The target is a phage head-tail adaptor from Alphaproteobacteria, or possibly one domain of it.

Target sequence: MALLDIDAGRLTARLVLERPGAVEDGQGGAATGFVELARVWALVEPRSFAEEEKGPGLVATVTHHVTVRARGDLVAGQRFRKGARVFDILAVRDPDETGRFQLALCREVTG

Starting antibody Fv: VH: QVQLQESGPGLVKPSQTLSLTCSFSGFSISAPGIEVGWIRQPSGKGLEWLAYIDDDDDTVYNPSLKSRLTISKDTSKNQVSLKITSVTAADTAVYFCARQYDNLADYWGQGTLVTVSS VL: DIQMTQSTSSLSASVGDRVTITCRASQRIADHLAWYQQKPGKAVKLLIYYADNLASGVPSRFSGSGSGTDYTLTISSLQQEDFATYFCQQIFAAPYTFGQGTKLEIK

Backbone model:
């Protein structure tokens, strides 16, 4: 799928966008964790190793491309979550240079 | 056609737990991306978003009330419930359930008034 | 939390008037804004989503505009049934907060 062909009808996965933040531990203290920013519709595309061979340095760590409607606050260090599945955001791009969408280069965290 | 209807106790005494139920038809809470939630409106005031639950049992709560709220669903009965513990007069409001899709409350119930009074 | 401000709490107008209602967010929300109509005794109705998209079944006299932090709802020719309270809501980040409402009254 060419990135320039994205339309909103293809954003069919419902993900939770999270950011790093302090989480109450129930004892008056705080623990490091993630807090929800929003739920978003996304296009989640698994990336095969062969499709990533042309990129230097990042190819072995990116497992998924995740495309969402543009938010302005989507940055590396955040993550997407679907149930137990977690996708760490490594980098963010404008996939079609229109400002309508953002492409997150993600690594799924394995168990 | 999508319809939602709230039911609740009408009157609750301070410090008790308020229990609300939303019964709905015309959609399934198990459909991908469908969420059901609760919004309240104190008399003469604005709307306050409370909580919702999605098709995967993920919940989101308004942080200012999170310690007192519990949302749950019963998919087989097409029902979503909200509990608010330790109520005070500030919890007096009309309570709406709403279907949410893409963070948008696209269908609302008529609302049910709950009064917290000793 | 993102605060949503509707600076006008009440607005008087006549049938046939063009009406604008404004909403300001405390931070940029990337057009993640909805407008709702509330009438006493009736279910709340979604009018506009993502700042400028008309919801299904909503008359074309309703439109939305704005970007960044500043958004407007416009009714191009006010009808008798449009006298109601109008709320904006940001759908950008939880908790998905509402403006305090603007009541549109007959002049």
């Amino acid at each position: 799928m060419a990135l320039l062909d994205i339309d909103a009808g293809r954003l069919t996965a419902r993900l939770v966008l999270e950011r790093p933040g302090a989480v109450e531990d129930g004892q008056g203290g705080a623990a490091t964790g993630f807090v929800e920013l929003a739920r978003v519709w996304a296009l989640v595309e698994p990336r095969s190793f062969a499709e990533e061979e042309k990129g230097p340095g990042l190819v072995a760590t990116v497992t998924h491309h995740v495309t969402v409607r543009a938010r302005g606050d989507l940055v590396a260090g955040q993550r997407f979550r679907k149930g137990a599945r977690v996708f760490d955001i490594l980098a963010v791009r404008d996939p079609d240079e229109t400002g309508r969408f953002q492409l997150a280069l993600c690594r799924e965290v394995t168990g | 056609q999508v319809q939602l209807q709230e039911s609740g106790p009408g009157l609750v005494k301070p410090s008790q737990t308020l229990s609300l139920t939303c019964s709905f038809s015309g959609f399934s809470i198990s459909a991908p991306g469908i969420e059901v939630g609760w919004i309240r409106q104190p008399s003469g005031k604005g709307l306050e978003w409370l909580a919702y639950i999605d098709d995967d049992d993920d919940t989101v709560y308004n942080p200012s009330l999170k310690s007192r709220l519990t949302i749950s669903k019963d998919t087989s009965k097409n029902q979503v419930s909200l509990k608010i513990t330790s109520v005070t007069a500030a919890d007096t409001a009309v309570y709406f359930c709403a279907r949410q899709y893409d963070n948008l409350a696209d269908y609302w119930g008529q609302g049910t008034l709950v009064t917290v009074s000793s | 939390d993102i605060q949503m401000t509707q600076s006008t709490s009440s607005l008087s107008a006549s049938v046939g008037d063009r009406v604008t209602i404004t909403c300001r967010a405390s931070q940029r929300i990337a057009d993640h804004l909805a407008w709702y109509q509330q009438k006493p005794g009736k279910a709340v109705k979604l009018l506009i989503y993502y700042a400028d998209n008309l919801a299904s079944g909503v008359p074309s006299r309703f439109s939305g505009s704005g970007s960044g932090t500043d958004y407007t709802l416009t009714i191009s020719s006010l009808q008798q049934e449009d006298f109601a309270t109008y709320f904006c809501q940001q759908i950008f980040a939880a908790p998905y907060t509402f403006g305090q409402g603007t009541k549109l009254e007959i002049k």

The site lay mainly on strands and loops and was rich in positive charge. The starting antibody met Arg14, Arg39, Arg69, Arg71, Arg81 and Lys82, along with Trp41, Leu37, Glu36 and Asp73.

Binder residues carry the prefix H: or L: for the heavy or light chain, and target residues carry none. Numbering is sequential along each chain. Every structure and every change in binding described here came from computation, with nothing measured. Each variant was compared with the template, meaning the best design up to that point.

## Serine in place of H:Glu35

H:Glu35, in CDR-H1, formed salt bridges with Arg14 and Arg39. For binding to the target, serine in its place was predicted to be inconsequential, and the template stayed.

The serine made no lasting contact, and the antibody shifted. H:Asp54 now paired with Arg14 and H:Asp58 moved from Arg81 to Arg39, while H:Asp102 and H:Asn103 let go of Arg14. Neighbouring acids may have covered for the missing glutamate.

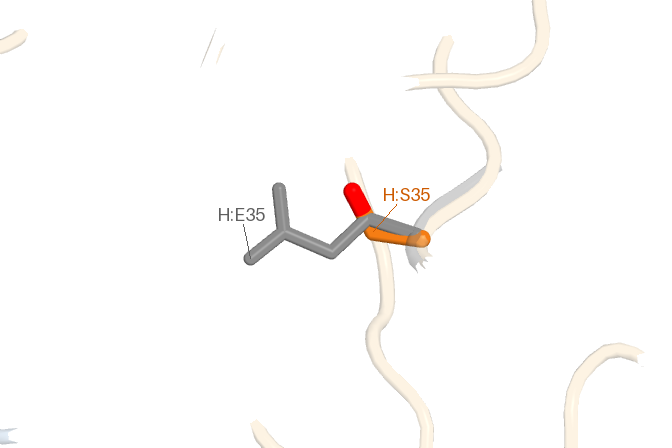
Serine (orange) in place of H:Glu35 (gray), with the old binder laid onto the new pose and no target residue (otherwise blue) near enough to draw. These views use one predicted model apiece and draw its polar contacts as dashes; only those that persist from model to model count as bonds in the text.

## Valine in place of H:Thr59

H:Thr59, in CDR-H2, only grazed Glu36 and Arg39. The valine variant showed unchanged predicted binding and was set aside.

Valine, similar in shape to threonine, still brushed Arg39. The lost hydroxyl apparently had little to do at this fringe of the interface.

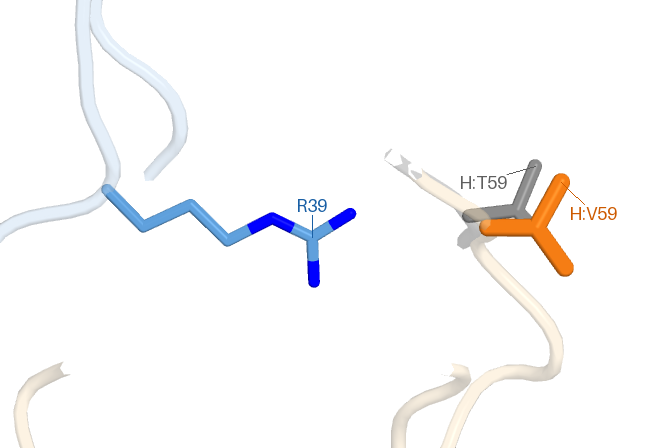
Valine in place of H:Thr59, with the target's Arg39.

## Arginine in place of H:Asp55

H:Asp55, also in CDR-H2, had no stable partner on the target. Given arginine there, the model expected improved binding, and this variant became the template.

The arginine merely skimmed Thr12, but the pose changed. H:Pro32 settled against Thr12, H:Glu35 took over from H:Tyr101 against Trp41, and H:Asp58 left Arg81 to replace H:Asp54 in a salt bridge with Arg39. The benefit probably came from this reseating, since the arginine's own contact was too light to explain it.

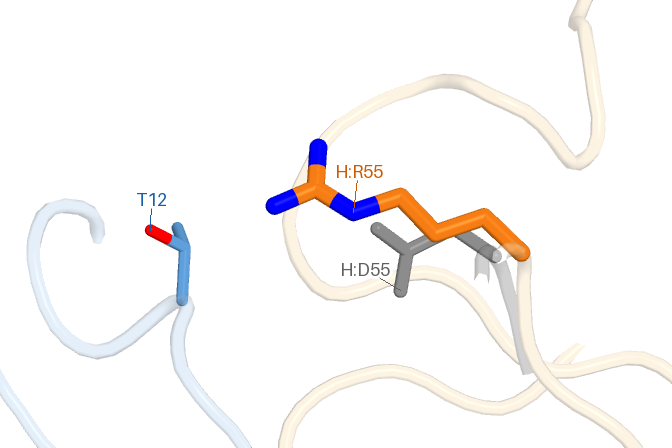
Arginine in place of H:Asp55, with the target's Thr12 and the old binder laid onto the new pose.

## Glutamate in place of L:Ala94

L:Ala94, in CDR-L3, had shared a backbone hydrogen bond with Leu37 in the starting design but held no steady contact in the template. What glutamate produced there was far tighter predicted binding, and it was carried forward.

L:Glu94 formed a salt bridge with Arg14, lay against Arg39 and hydrogen-bonded to that residue's backbone. L:Tyr96 gained a hydrogen bond to Arg14, and L:Phe92 met Asp73. A carboxylate long enough to reach these partners seemingly outweighed the like charge of nearby Glu36, as well as the contacts lost between H:Asp58 and Arg39 and between H:Tyr101 and Gly9.

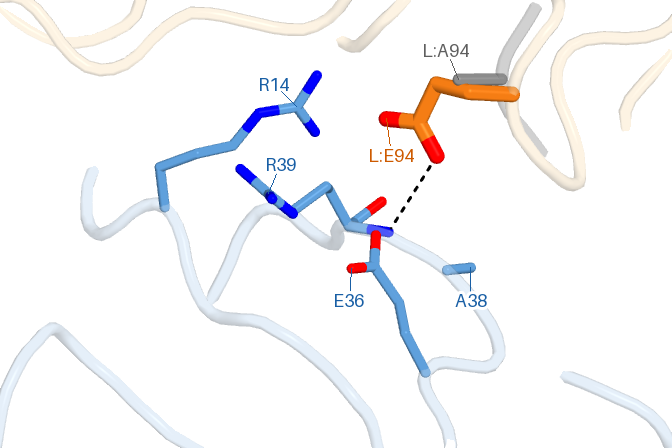
Glutamate in place of L:Ala94, with the target's Arg14, Glu36, Ala38 and Arg39.

## Glycine in place of H:Gln100

H:Gln100, in CDR-H3, made glancing contact with Arg14. For computed binding, glycine in its place made no real difference, so glutamine remained.

Glycine had no firm contact, and H:Tyr52 lost its hydrogen bond to Arg14. That arginine was perhaps held well enough by its other partners.

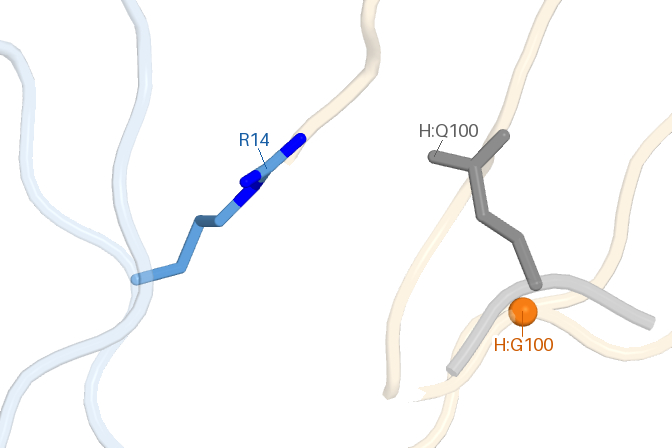
Glycine in place of H:Gln100, with the target's Arg14.

## Methionine in place of H:Glu35

By now H:Glu35 paired with Arg14 and rested on Trp41. The methionine variant showed much the same modelled binding and was not adopted.

Methionine lay against both residues without a salt bridge. Together with the serine result on an earlier template, this suggested that the charge here was dispensable. A salt bridge can add little overall, because both partners must shed water to form it.

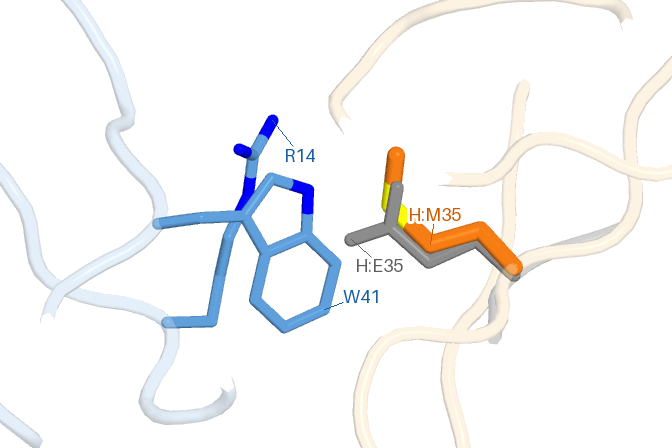
Methionine in place of H:Glu35, with the target's Arg14 and Trp41.

## Alanine in place of H:Val60

H:Val60, in CDR-H2, sat against Arg39. With alanine there, the model expected diminished binding, and valine was retained.

Alanine scarcely reached Arg39. That arginine gained a hydrogen bond with H:Tyr52 and salt bridges with H:Asp58 and L:Glu94, but its backbone lost the bond to L:Glu94, and H:Asp56 parted from Lys82. Arginine offers a nonpolar stem as well as a charged tip, and the new polar contacts apparently could not repay the lost packing and bonds.

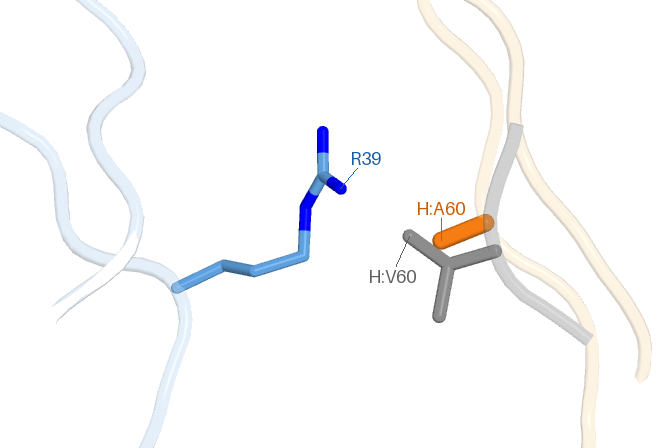
Alanine in place of H:Val60, with the target's Arg39.

## Arginine in place of H:Gly33

H:Gly33, in CDR-H1, lay just within reach of Thr12 and Trp41. What arginine produced, where the target was concerned, was tighter computed binding, and it joined the template.

The new residue stretched along Gly9, Leu11, Thr12 and Trp41 and hydrogen-bonded to the backbone of Ala8 and Leu11. H:Arg55 also bonded to the backbone of Thr12, while H:Asn103 lost a hydrogen bond to Trp41. Filling this space with a long hydrogen-bond donor was probably worth more than any repulsion from nearby Arg69.

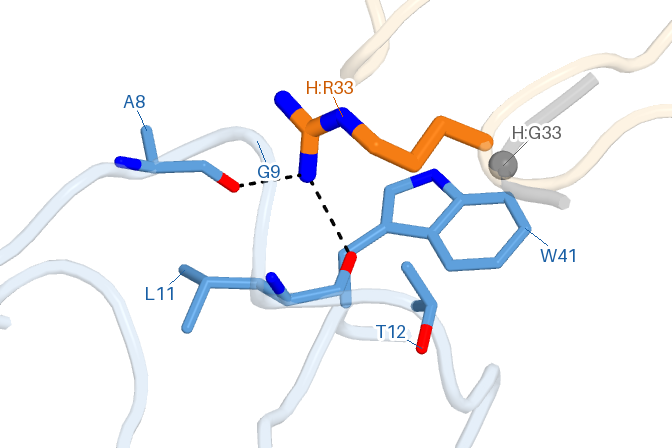
Arginine in place of H:Gly33, with the target's Ala8, Gly9, Leu11, Thr12 and Trp41.

## Tyrosine in place of H:Arg33

H:Arg33 held the backbone of Ala8 and Leu11 and covered the adjoining surface, including Trp41. For predicted binding, tyrosine in its place was harmful, so arginine stayed.

Tyrosine hydrogen-bonded to the backbone of Ala8, Gly9, Arg10 and Leu11, and covered the same residues plus Ala8. These contacts did not explain the decline, a reminder that a fuller-looking interface need not be a better one.

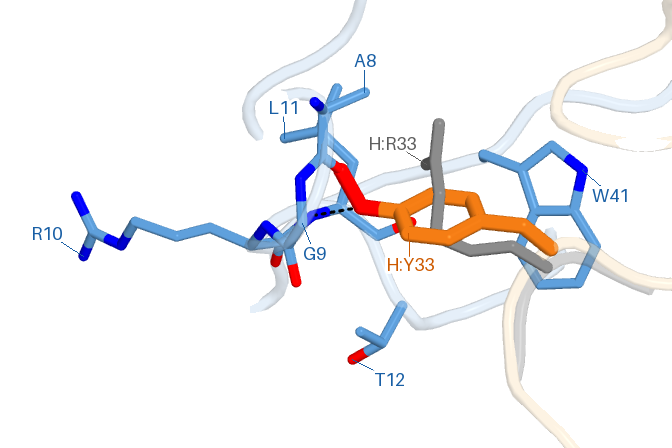
Tyrosine in place of H:Arg33, with the target's Ala8 through Thr12 and Trp41.

## Tyrosine in place of H:Asp54

H:Asp54, in CDR-H2, touched Arg14 only lightly. The tyrosine variant showed unchanged binding in the prediction, leaving the template as it was.

The ring leaned on Arg14 and Trp41, and H:Asp58 paired with Arg39, but H:Pro32 and H:Arg55 lost their hold on Thr12. The gains and losses may have cancelled.

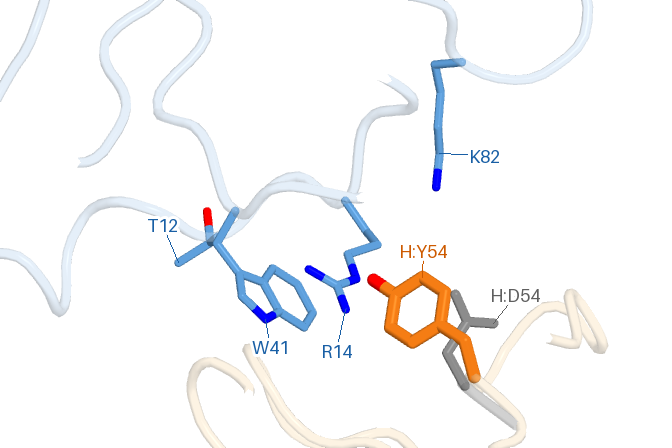
Tyrosine in place of H:Asp54, with the target's Thr12, Arg14, Trp41 and Lys82.

## Methionine in place of H:Asp102

H:Asp102, in CDR-H3, formed a salt bridge with Arg69. Given methionine, binding was expected to weaken, and the substitution was dropped.

Methionine settled on Leu11 and Trp41 instead. H:Arg33 traded its backbone bonds with Ala8 and Leu11 for bonding to Gly9, and H:Pro32 left Thr12. The aspartate may have served both to hold Arg69 and to offset that charge beside H:Arg33, which a neutral side chain could not do.

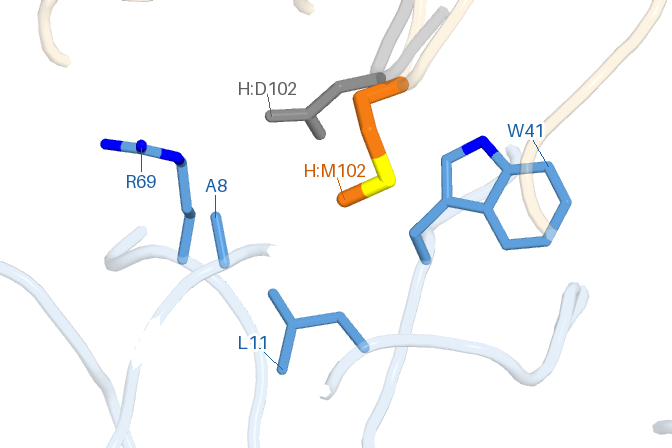
Methionine in place of H:Asp102, with the target's Ala8, Leu11, Trp41 and Arg69.

## Asparagine in place of L:Asp52

L:Asp52, in CDR-L2, made no persistent contact with the target. What asparagine produced was unaltered predicted binding, and it was not kept.

The amide found no partner either, so removing the charge presumably changed little that the target could sense.

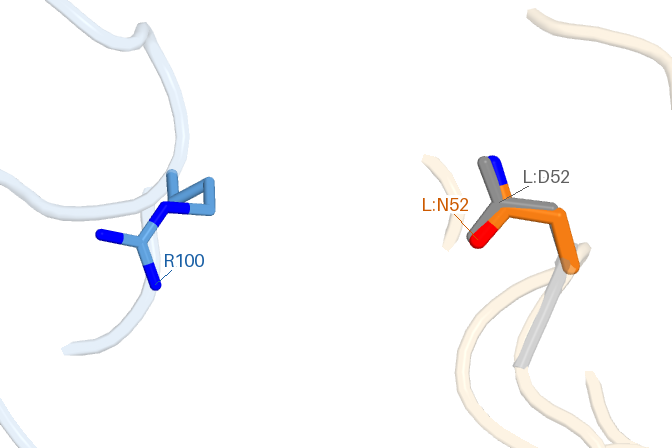
Asparagine in place of L:Asp52, with the target's Arg100.

## Serine in place of L:Asp52

The same unengaged aspartate was also exchanged for the smaller serine. For modelled binding this was inconsequential, and the template stood.

Serine likewise formed no lasting contact, suggesting that the position tolerated small polar residues, charged or not.

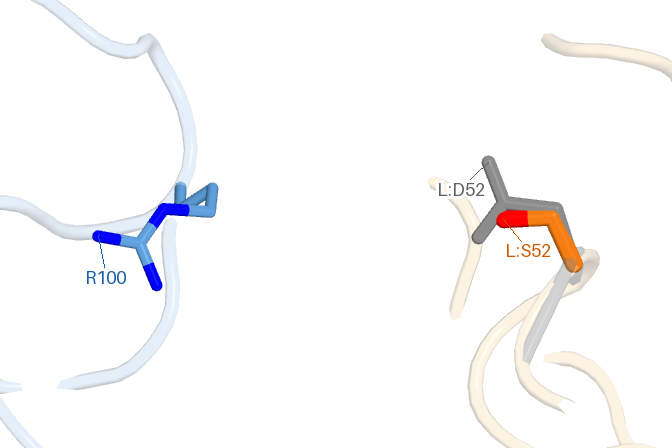
Serine in place of L:Asp52, with the target's Arg100.

## Asparagine in place of H:Ser30

H:Ser30, in CDR-H1, had no regular contact with the target. The asparagine variant showed equivalent computed binding and was passed over.

Asparagine remained unengaged. A salt bridge appeared elsewhere, between H:Asp58 and Lys82, but seemed to add little.

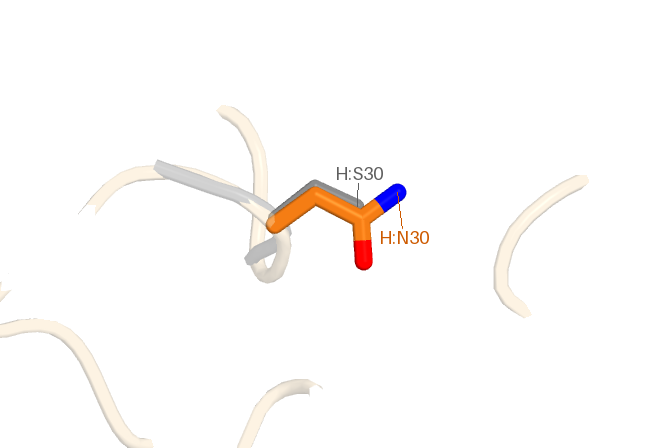
Asparagine in place of H:Ser30, with no target residue near enough to draw.

## Leucine in place of L:Phe92

L:Phe92, in CDR-L3, rested against Arg71 and Asp73 and hydrogen-bonded to Arg71 through its own backbone. Given leucine, the model expected unaltered binding, and phenylalanine remained.

Leucine kept the bond and the packing at Arg71 but lost Asp73. An aromatic ring thus appeared unnecessary here.

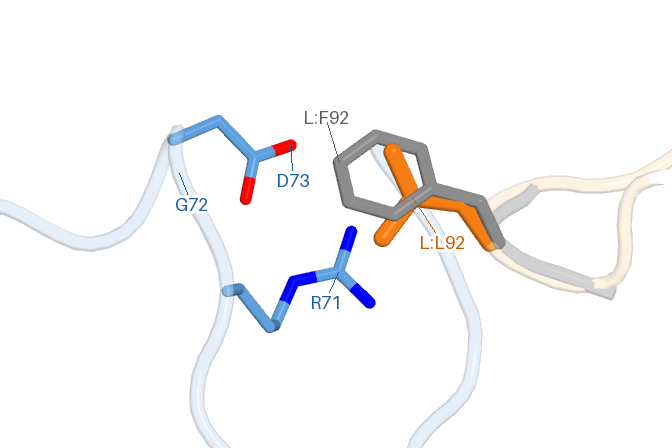
Leucine in place of L:Phe92, with the target's Arg71, Gly72 and Asp73.

## The resulting design and its lessons

The best design carried arginine in place of H:Asp55, glutamate in place of L:Ala94 and arginine in place of H:Gly33. Its predicted binding was far better than that of the starting antibody, and its interface was modelled with confidence.

Final sequence: VH: QVQLQESGPGLVKPSQTLSLTCSFSGFSISAPRIEVGWIRQPSGKGLEWLAYIDRDDDTVYNPSLKSRLTISKDTSKNQVSLKITSVTAADTAVYFCARQYDNLADYWGQGTLVTVSS VL: DIQMTQSTSSLSASVGDRVTITCRASQRIADHLAWYQQKPGKAVKLLIYYADNLASGVPSRFSGSGSGTDYTLTISSLQQEDFATYFCQQIFAEPYTFGQGTKLEIK

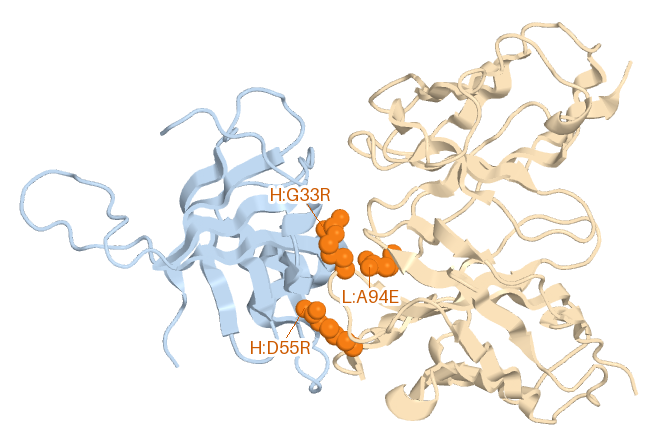
The whole final complex, with the target in pale blue, the binder in pale orange and the side chains that differ from the start as orange spheres.

The predictions favored acids at particular points on this basic surface: glutamate at L:94, reaching Arg14 and the backbone of Arg39, and aspartate at H:102, facing Arg69. Yet they also favored arginine at H:33 and H:55, where the binder met the target's backbone between Ala8 and Thr12. Local partners were therefore a better guide than the overall charge of the site.

Packing against the target's arginines also featured, with valine preferred to alanine at H:60 beside Arg39, and either phenylalanine or leucine serving at L:92 beside Arg71. The substitutions tried at H:30, H:35, H:54, H:59, H:100 and L:52 left predicted binding about the same.

The changes to avoid, by these predictions, were shrinking H:Val60 and exchanging H:Arg33 for tyrosine or H:Asp102 for methionine. The favored binder offered carboxylates to Arg14 and Arg69, a branched nonpolar side chain to Arg39, and a long, flexible hydrogen-bond donor to the backbone near Trp41.